Engineer: The target is a DUF86 domain-containing protein from Actinomycetota, with this sequence: MRNDRDRLLDMVEMCDLLIAHASDPDVLATDPVVQAAAQRWIEVLGEAASHLSDQLRSAHPEIPWREIVGTRVILAHAYFHIDQDIIGDLVQRDIPALRRQLQQVLDNDQSD

The starting nanobody, numbered sequentially along its chain, is: EVQLVESGGGLVQAGGSLRLSCVASGITDGGLFIAWYRQPPGNERDWVATILFSTTKYADSVKGRFTVSRDNAKNTLYLQMNSLEPEDTATYYCWDIGSEIWGQGTLVTVSS

Computed backbone of the complex, before any changes:
Amino acid sequence: MRNDRDRLLDMVEMCDLLIAHASDPDVLATDPVVQAAAQRWIEVLGEAASHLSDQLRSAHPEIPWREIVGTRVILAHAYFHIDQDIIGDLVQRDIPALRRQLQQVLDNDQSD
Amino acid sequence: EVQLVESGGGLVQAGGSLRLSCVASGITDGGLFIAWYRQPPGNERDWVATILFSTTKYADSVKGRFTVSRDNAKNTLYLQMNSLEPEDTATYYCWDIGSEIWGQGTLVTVSS
């Protein structure tokens, strides 16, 4: 349970970095430093999710845990049409929604 | 073990519609059954569509005619195919990026 909170905090931090630095699609399309950072932050997001307990993930079935965990391998397997355009769309829409969901999970677990 | 089962294929006249399903079982962490491919007779498999979270991408040849969607509660990936053309005749596969497992395929035959 303690490890779950640390992993959730890591995930929120990765979401915040993506939102702050990779939200502009022109910057993401043209800046190789931002591209590399965004890909790494998405990978870390997925890795953190992979270490969450089954208990936590089962308690929040509305969160797409399997898809989140799968982002850890996007860089290693990006040859099937997962590119900067799809990352940009994720940061514009899905990452802010996930960040809010993760914060609600953290807020509910603060009393522990 | 991961298993992917496609269904919904069949014989349809040009201009018609079909809805394919891919049902996943035995999914491990990192299972991303997010893409449809097709293999026309005597040819190699070609990418058709990808969905990751709410973001979708399509091959140019199917854009505007095909729609990929996902139901996480049912572990099911869908491909709605409208305005079918004889060139869409192929065995359609779903693919899991994390395990690199293919389904058995479902045959779509579009007659003129």

Analyst: All structures here are computed, and each change in binding reflects how a structure prediction model rates that variant's interface, not a measurement.

Engineer: What happens with F33Y in CDR1, plus T50S and S54D in CDR2?

Analyst: The modelled interface deteriorates sharply, so the starting design remains the baseline. Originally, Phe33 has no stable contact, Thr50 grazes target Ile86, and Ser54 hydrogen-bonds to target Arg93 and Asp94. An aspartate beside Asp94 might be repelled, but the mutant has no reliable placement, and the three effects can't be separated.

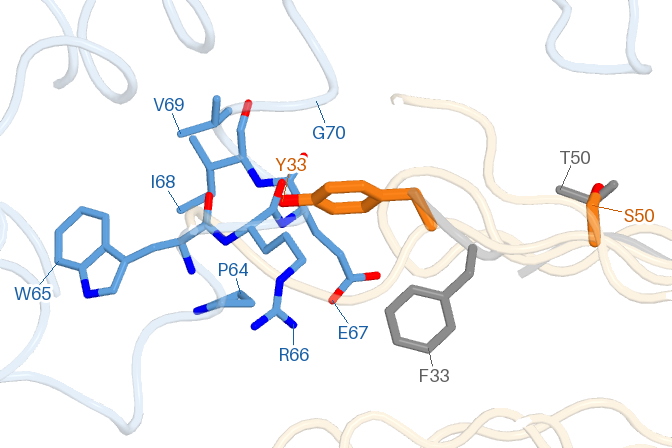
F33Y and T50S overlaid on the earlier pose near target Pro64 through Gly70, with old side chains gray, new ones orange and target residues blue. Dashes in these pictures mark polar contacts in a single prediction; the text counts only contacts that most of the models share.

Engineer: What about F33P alone?

Analyst: It is expected to enhance affinity and becomes the baseline. Unlike the phenylalanine, Pro33 rests against target Arg66 and Glu67. The pose shifts: binder Gly30 gains a backbone hydrogen bond with Arg66, while framework Asn72 and Asn75 lose their hydrogen bonds to the target. Proline's rigid ring may hold CDR1 in a shape that suits this helix.

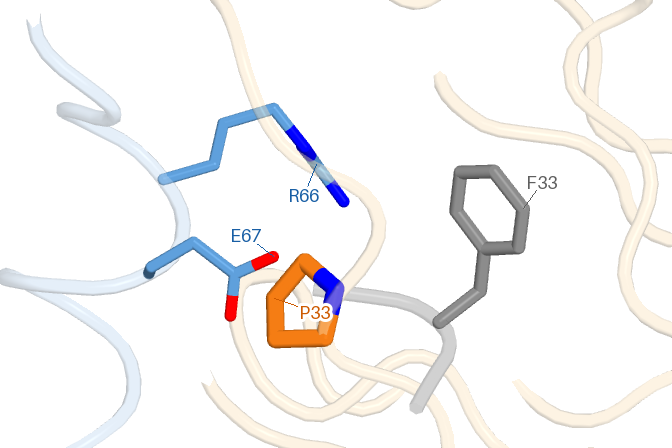
F33P beside target Arg66 and Glu67, with the old binder overlaid on the new pose.

Engineer: And F53R, in CDR2?

Analyst: Predicted affinity falls steeply, and the baseline stays. Phe53 nestles among target Pro64, Glu67, Ile68, Thr71, Leu90 and Asp94. With arginine, the model finds no dependable pose. Despite the nearby acids, this site probably needs a broad nonpolar ring more than a positive charge.

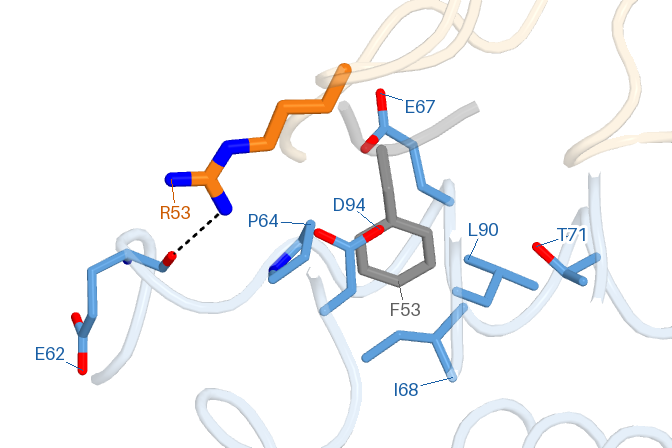
F53R with target Pro64, Glu67, Ile68, Thr71, Leu90 and Asp94.

Engineer: How does G30S in CDR1 fare with T55V in CDR2?

Analyst: The modelled interface improves, and both substitutions carry forward. Ser30 keeps glycine's backbone bond with target Arg66 and adds a hydrogen bond to the backbone of target Pro61. Val55 still touches target Asp89 and now reaches Leu90, a natural partner for a methyl replacing a hydroxyl. Either substitution, or both, could explain the gain.

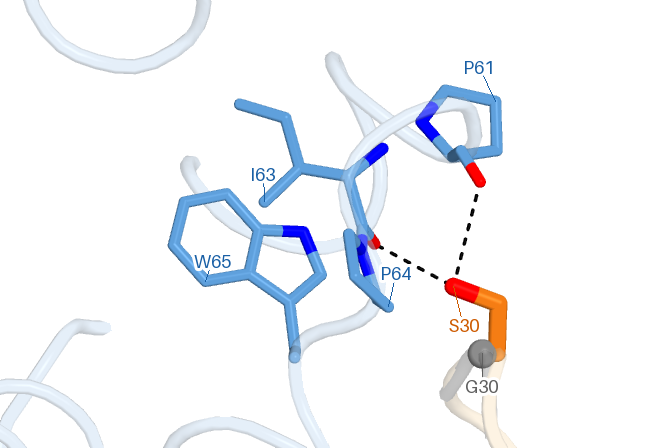
G30S beside target Pro61, Ile63, Pro64 and Trp65.

Engineer: What does S30T do at that same position?

Analyst: The modelled interface is essentially unchanged, so the baseline keeps serine. Thr30 leans on target Pro61, hydrogen-bonds to the backbone of Ile63 and Trp65 instead, and retains the Arg66 bond. Either small hydroxyl side chain seems able to engage this stretch of backbone.

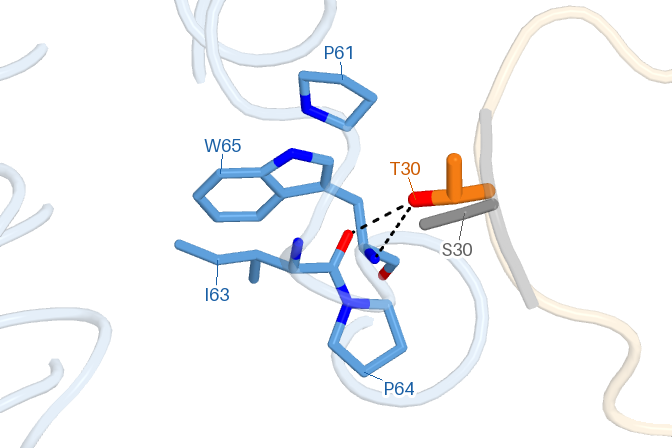
S30T beside target Pro61, Ile63, Pro64 and Trp65.

Engineer: How about F53N?

Analyst: It is expected to reduce affinity greatly and is dropped. Asn53 keeps the backbone bond to target Glu67 and still touches Asp94, but loses the ring's contacts with Pro64, Ile68, Thr71 and Leu90. A small polar amide apparently cannot fill that largely nonpolar pocket.

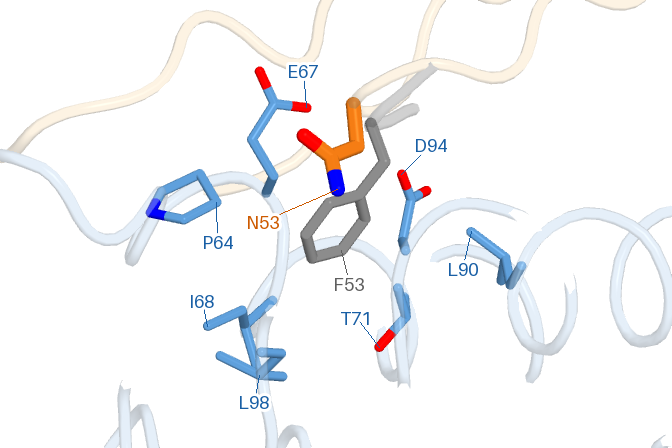
F53N among target Pro64, Glu67, Ile68, Thr71, Leu90 and Asp94.

Engineer: What follows from K57F, further along CDR2?

Analyst: The modelled interface deteriorates, so lysine stays. Lys57 lies along target Asp85 and Ile86 and forms a salt bridge with Asp89. Phe57 packs against target Ile74, Ile82 and Ile86 but cannot pair with an acid, and binder Asp29 also loses its salt bridge to target Arg57. The added nonpolar contact seems not to repay those losses.

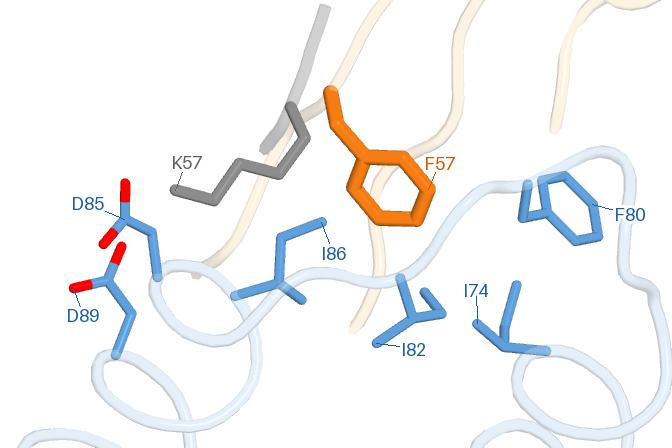
K57F with target Ile74, Ile82, Asp85, Ile86 and Asp89.

Engineer: And K57R together with S54D?

Analyst: A large loss of affinity is predicted, and neither is kept. Arg57 preserves lysine's contacts, including the salt bridge to target Asp89, and adds a bond to the Asp85 backbone. Asp54 gives up serine's hydrogen bonds to target Asp94 and puts a negative charge beside it. That repulsion is the likelier cause, though neither substitution appears alone.

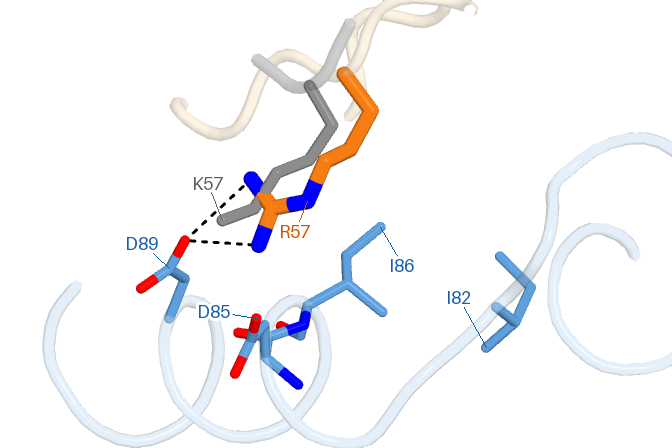
K57R beside target Ile82, Asp85, Ile86 and Asp89.

Engineer: What about D29E in CDR1, with T50D and L52I in CDR2?

Analyst: This mutant is expected to reduce affinity, leaving the baseline in place. Glu29 keeps aspartate's salt bridge to target Arg57. Asp50 brushes target His81, where threonine had no lasting partner. Ile52 retains leucine's contacts with target Thr71 and Ile74 but loses Glu67 and Gly70. A charge with no clear partner at position 50 could be costly, but the contacts don't identify the cause.

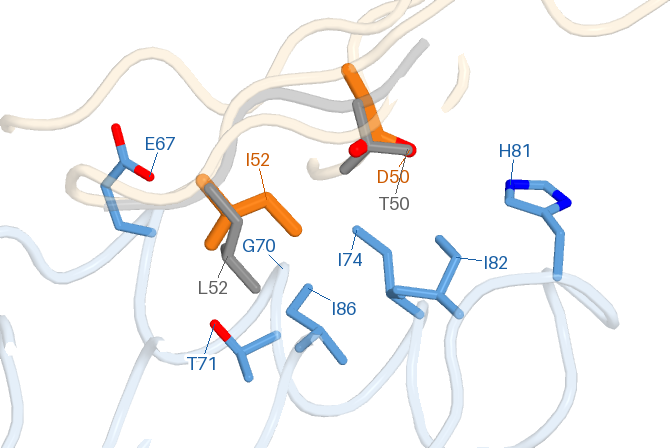
L52I and T50D near target Glu67, Gly70, Thr71, Ile74 and His81.

Engineer: Suppose all three loops change, with S30I, L52A and G98L?

Analyst: The modelled interface deteriorates badly, and all three are discarded. Ile30 touches target Glu62 and Pro64, but serine's hydrogen bonds are gone. Ala52 reaches only target Ile74. Where glycine skimmed target Val69, Leu98 presses against Arg66, Gly70, Val73 and Ile74. Binder Asp29 loses its salt bridge too, so CDR1's lost anchoring may outweigh the new CDR3 packing.

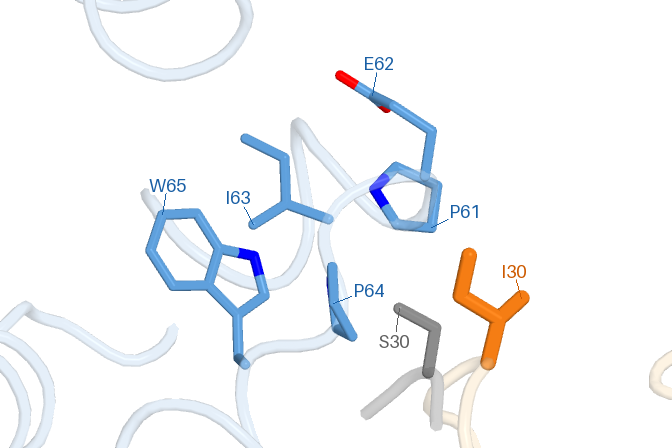
S30I beside target Pro61 through Trp65.

Engineer: How do I34M in CDR1, L52I and G98A do together?

Analyst: They are expected to enhance affinity, and this mutant becomes the baseline. Neither isoleucine nor methionine at 34 holds a target contact. Ile52 sits on target Gly70 and Thr71, a smaller footprint than leucine's, and Ala98 adds a methyl against target Arg66. That snug addition may help, but no substitution can claim the credit. L52I also appears in an earlier losing mutant, so its own effect is unclear.

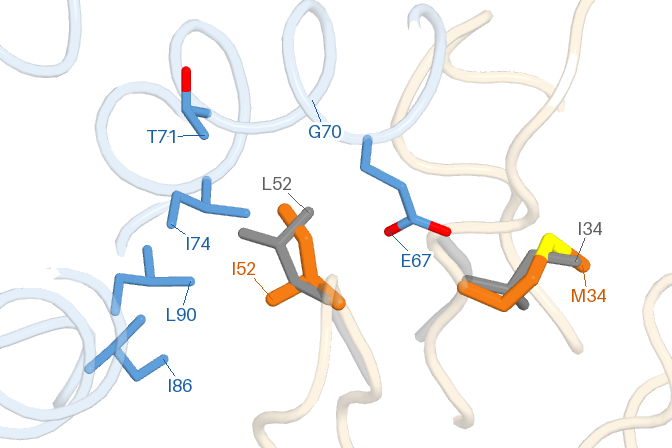
L52I and I34M, shown with target Glu67, Gly70, Thr71 and Ile74.

Engineer: What is the effect of D96F in CDR3?

Analyst: Predicted affinity drops heavily, so aspartate stays. Asp96 forms a salt bridge with target Arg66, whereas the phenylalanine mutant cannot be placed with confidence. Replacing that charged partner with a bulky ring probably disrupts how the loops gather around the arginine.

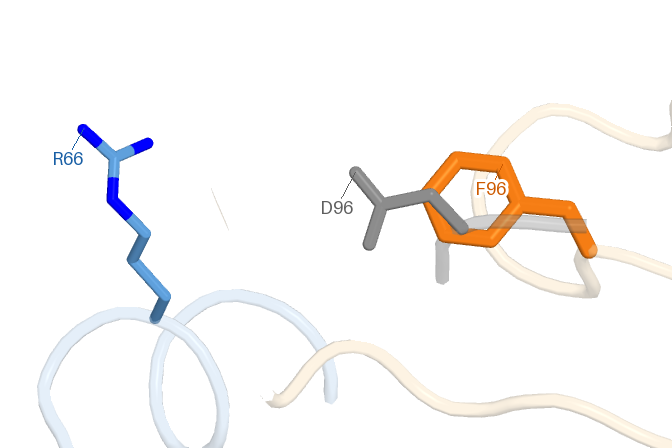
D96F beside target Arg66.

Engineer: And F53E?

Analyst: The modelled interface deteriorates severely, and the baseline holds. Glu53 keeps the backbone bond to target Glu67 and still touches Leu90, but loses Pro64 and Ile68 and brings its charge close to Asp94. Poorer filling and repulsion probably both count. Positive, neutral polar and negative replacements all fall far short of the ring.

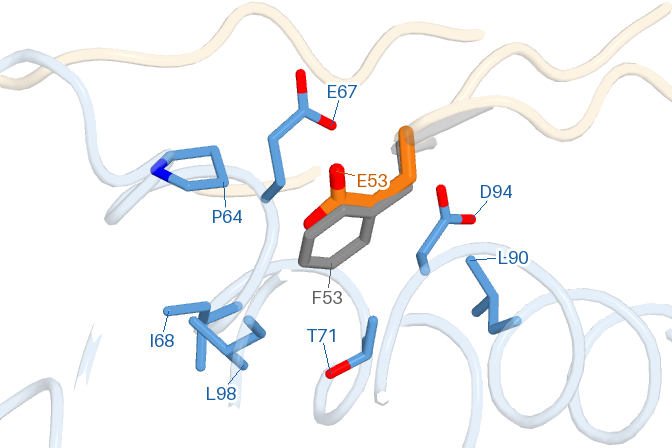
F53E among target Pro64, Glu67, Ile68, Leu90 and Asp94.

Engineer: What comes of A98M with E100V, both in CDR3?

Analyst: The pair is expected to reduce affinity substantially and is set aside. Met98 keeps alanine's contact with target Arg66 and extends to Val69. Val100 loses glutamate's contact with target Val73, and binder Trp95 loses Val73 as well. The longer methionine may displace the loop, or the glutamate may be needed to seat it.

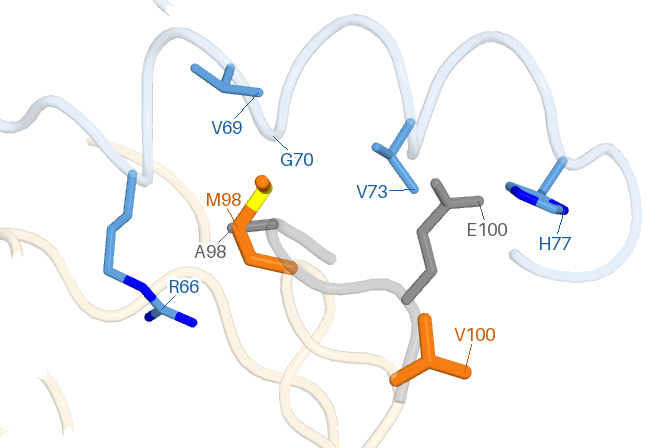
A98M and E100V near target Arg66, Val69, Gly70, Val73 and His77.

Engineer: What about D29A with L32E, in CDR1?

Analyst: Here the modelled interface deteriorates greatly, so neither carries forward. Ala29 loses aspartate's salt bridge to target Arg57 and its contact with Arg66. Glu32 gains a salt bridge with Arg66, but leucine's backbone bond to target Glu67 disappears, as do binder Ser30's bonds to Pro61 and Arg66. One new charge pair seems a poor trade for that network.

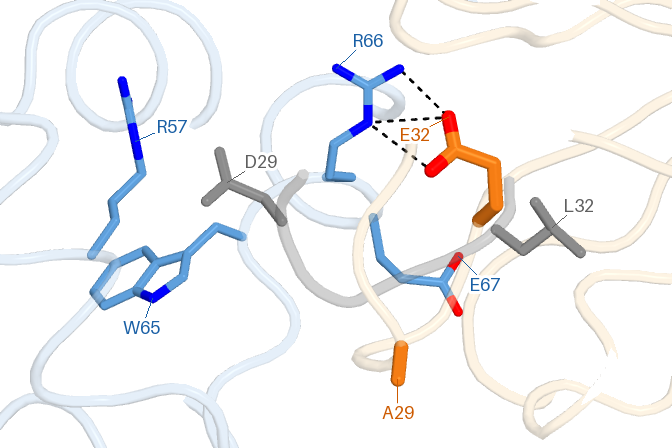
L32E and D29A with target Arg57, Trp65, Arg66 and Glu67.

Engineer: And I52H, F53N and S54R, side by side in CDR2?

Analyst: Expected affinity is much lower, and the baseline stands. These replace Ile52's packing on target Gly70 and Thr71, Phe53's fit in its pocket, and Ser54's bonds to target Arg93 and Asp94. No trustworthy pose emerges. F53N is very damaging alone in an earlier baseline, so it may suffice here.

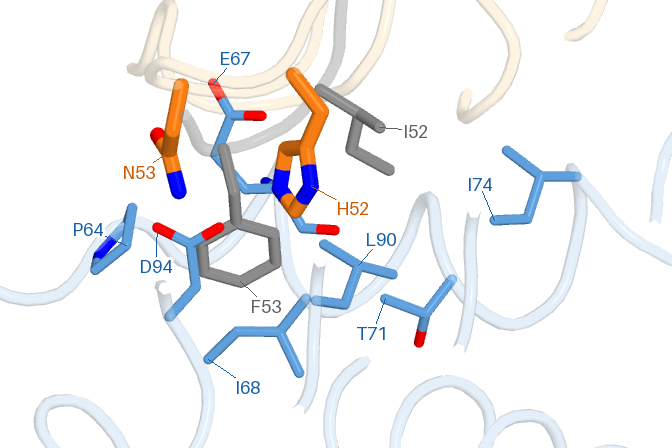
F53N and I52H overlaid on the earlier pose near target Pro64, Glu67, Ile68, Thr71, Leu90 and Asp94.

Engineer: Which design is best overall?

Analyst: The baseline carrying G30S, F33P, I34M, L52I, T55V and G98A. Its modelled interface is confidently placed and greatly improved over the start. Its sequence is: EVQLVESGGGLVQAGGSLRLSCVASGITDSGLPMAWYRQPPGNERDWVATIIFSVTKYADSVKGRFTVSRDNAKNTLYLQMNSLEPEDTATYYCWDIASEIWGQGTLVTVSS

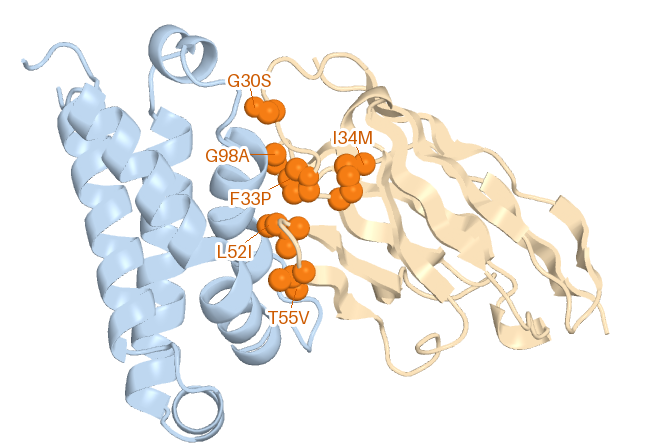
The final complex, with the target pale blue, the binder pale orange and side chains that differ from the start as orange spheres.

Engineer: What does this target want from a binder?

Analyst: In CDR2, the predictions favor phenylalanine at 53, filling the pocket lined by target Pro64, Ile68 and Leu90. Around it they favor a small hydrogen-bonding serine at 54 for target Arg93 and Asp94, aliphatic side chains at 52 and 55, and a positive lysine at 57 facing target Asp85 and Asp89.

Around target Arg66, they favor proline at binder position 33, aspartate at 96, and serine or threonine at 30 to bond with the target's backbone. The best design also pairs Asp29 with target Arg57 and has a small alanine at 98, while Trp95, Ile97 and Glu100 cover target Val73.

The predictions argue against polar or charged residues at 53 and against trading the salt bridges at 57 or 96 for aromatic rings. More tentatively, since these changes come only in combinations, they disfavor an acid at 54, bulk at 98, and substitutions that undo CDR1's backbone hydrogen bonds.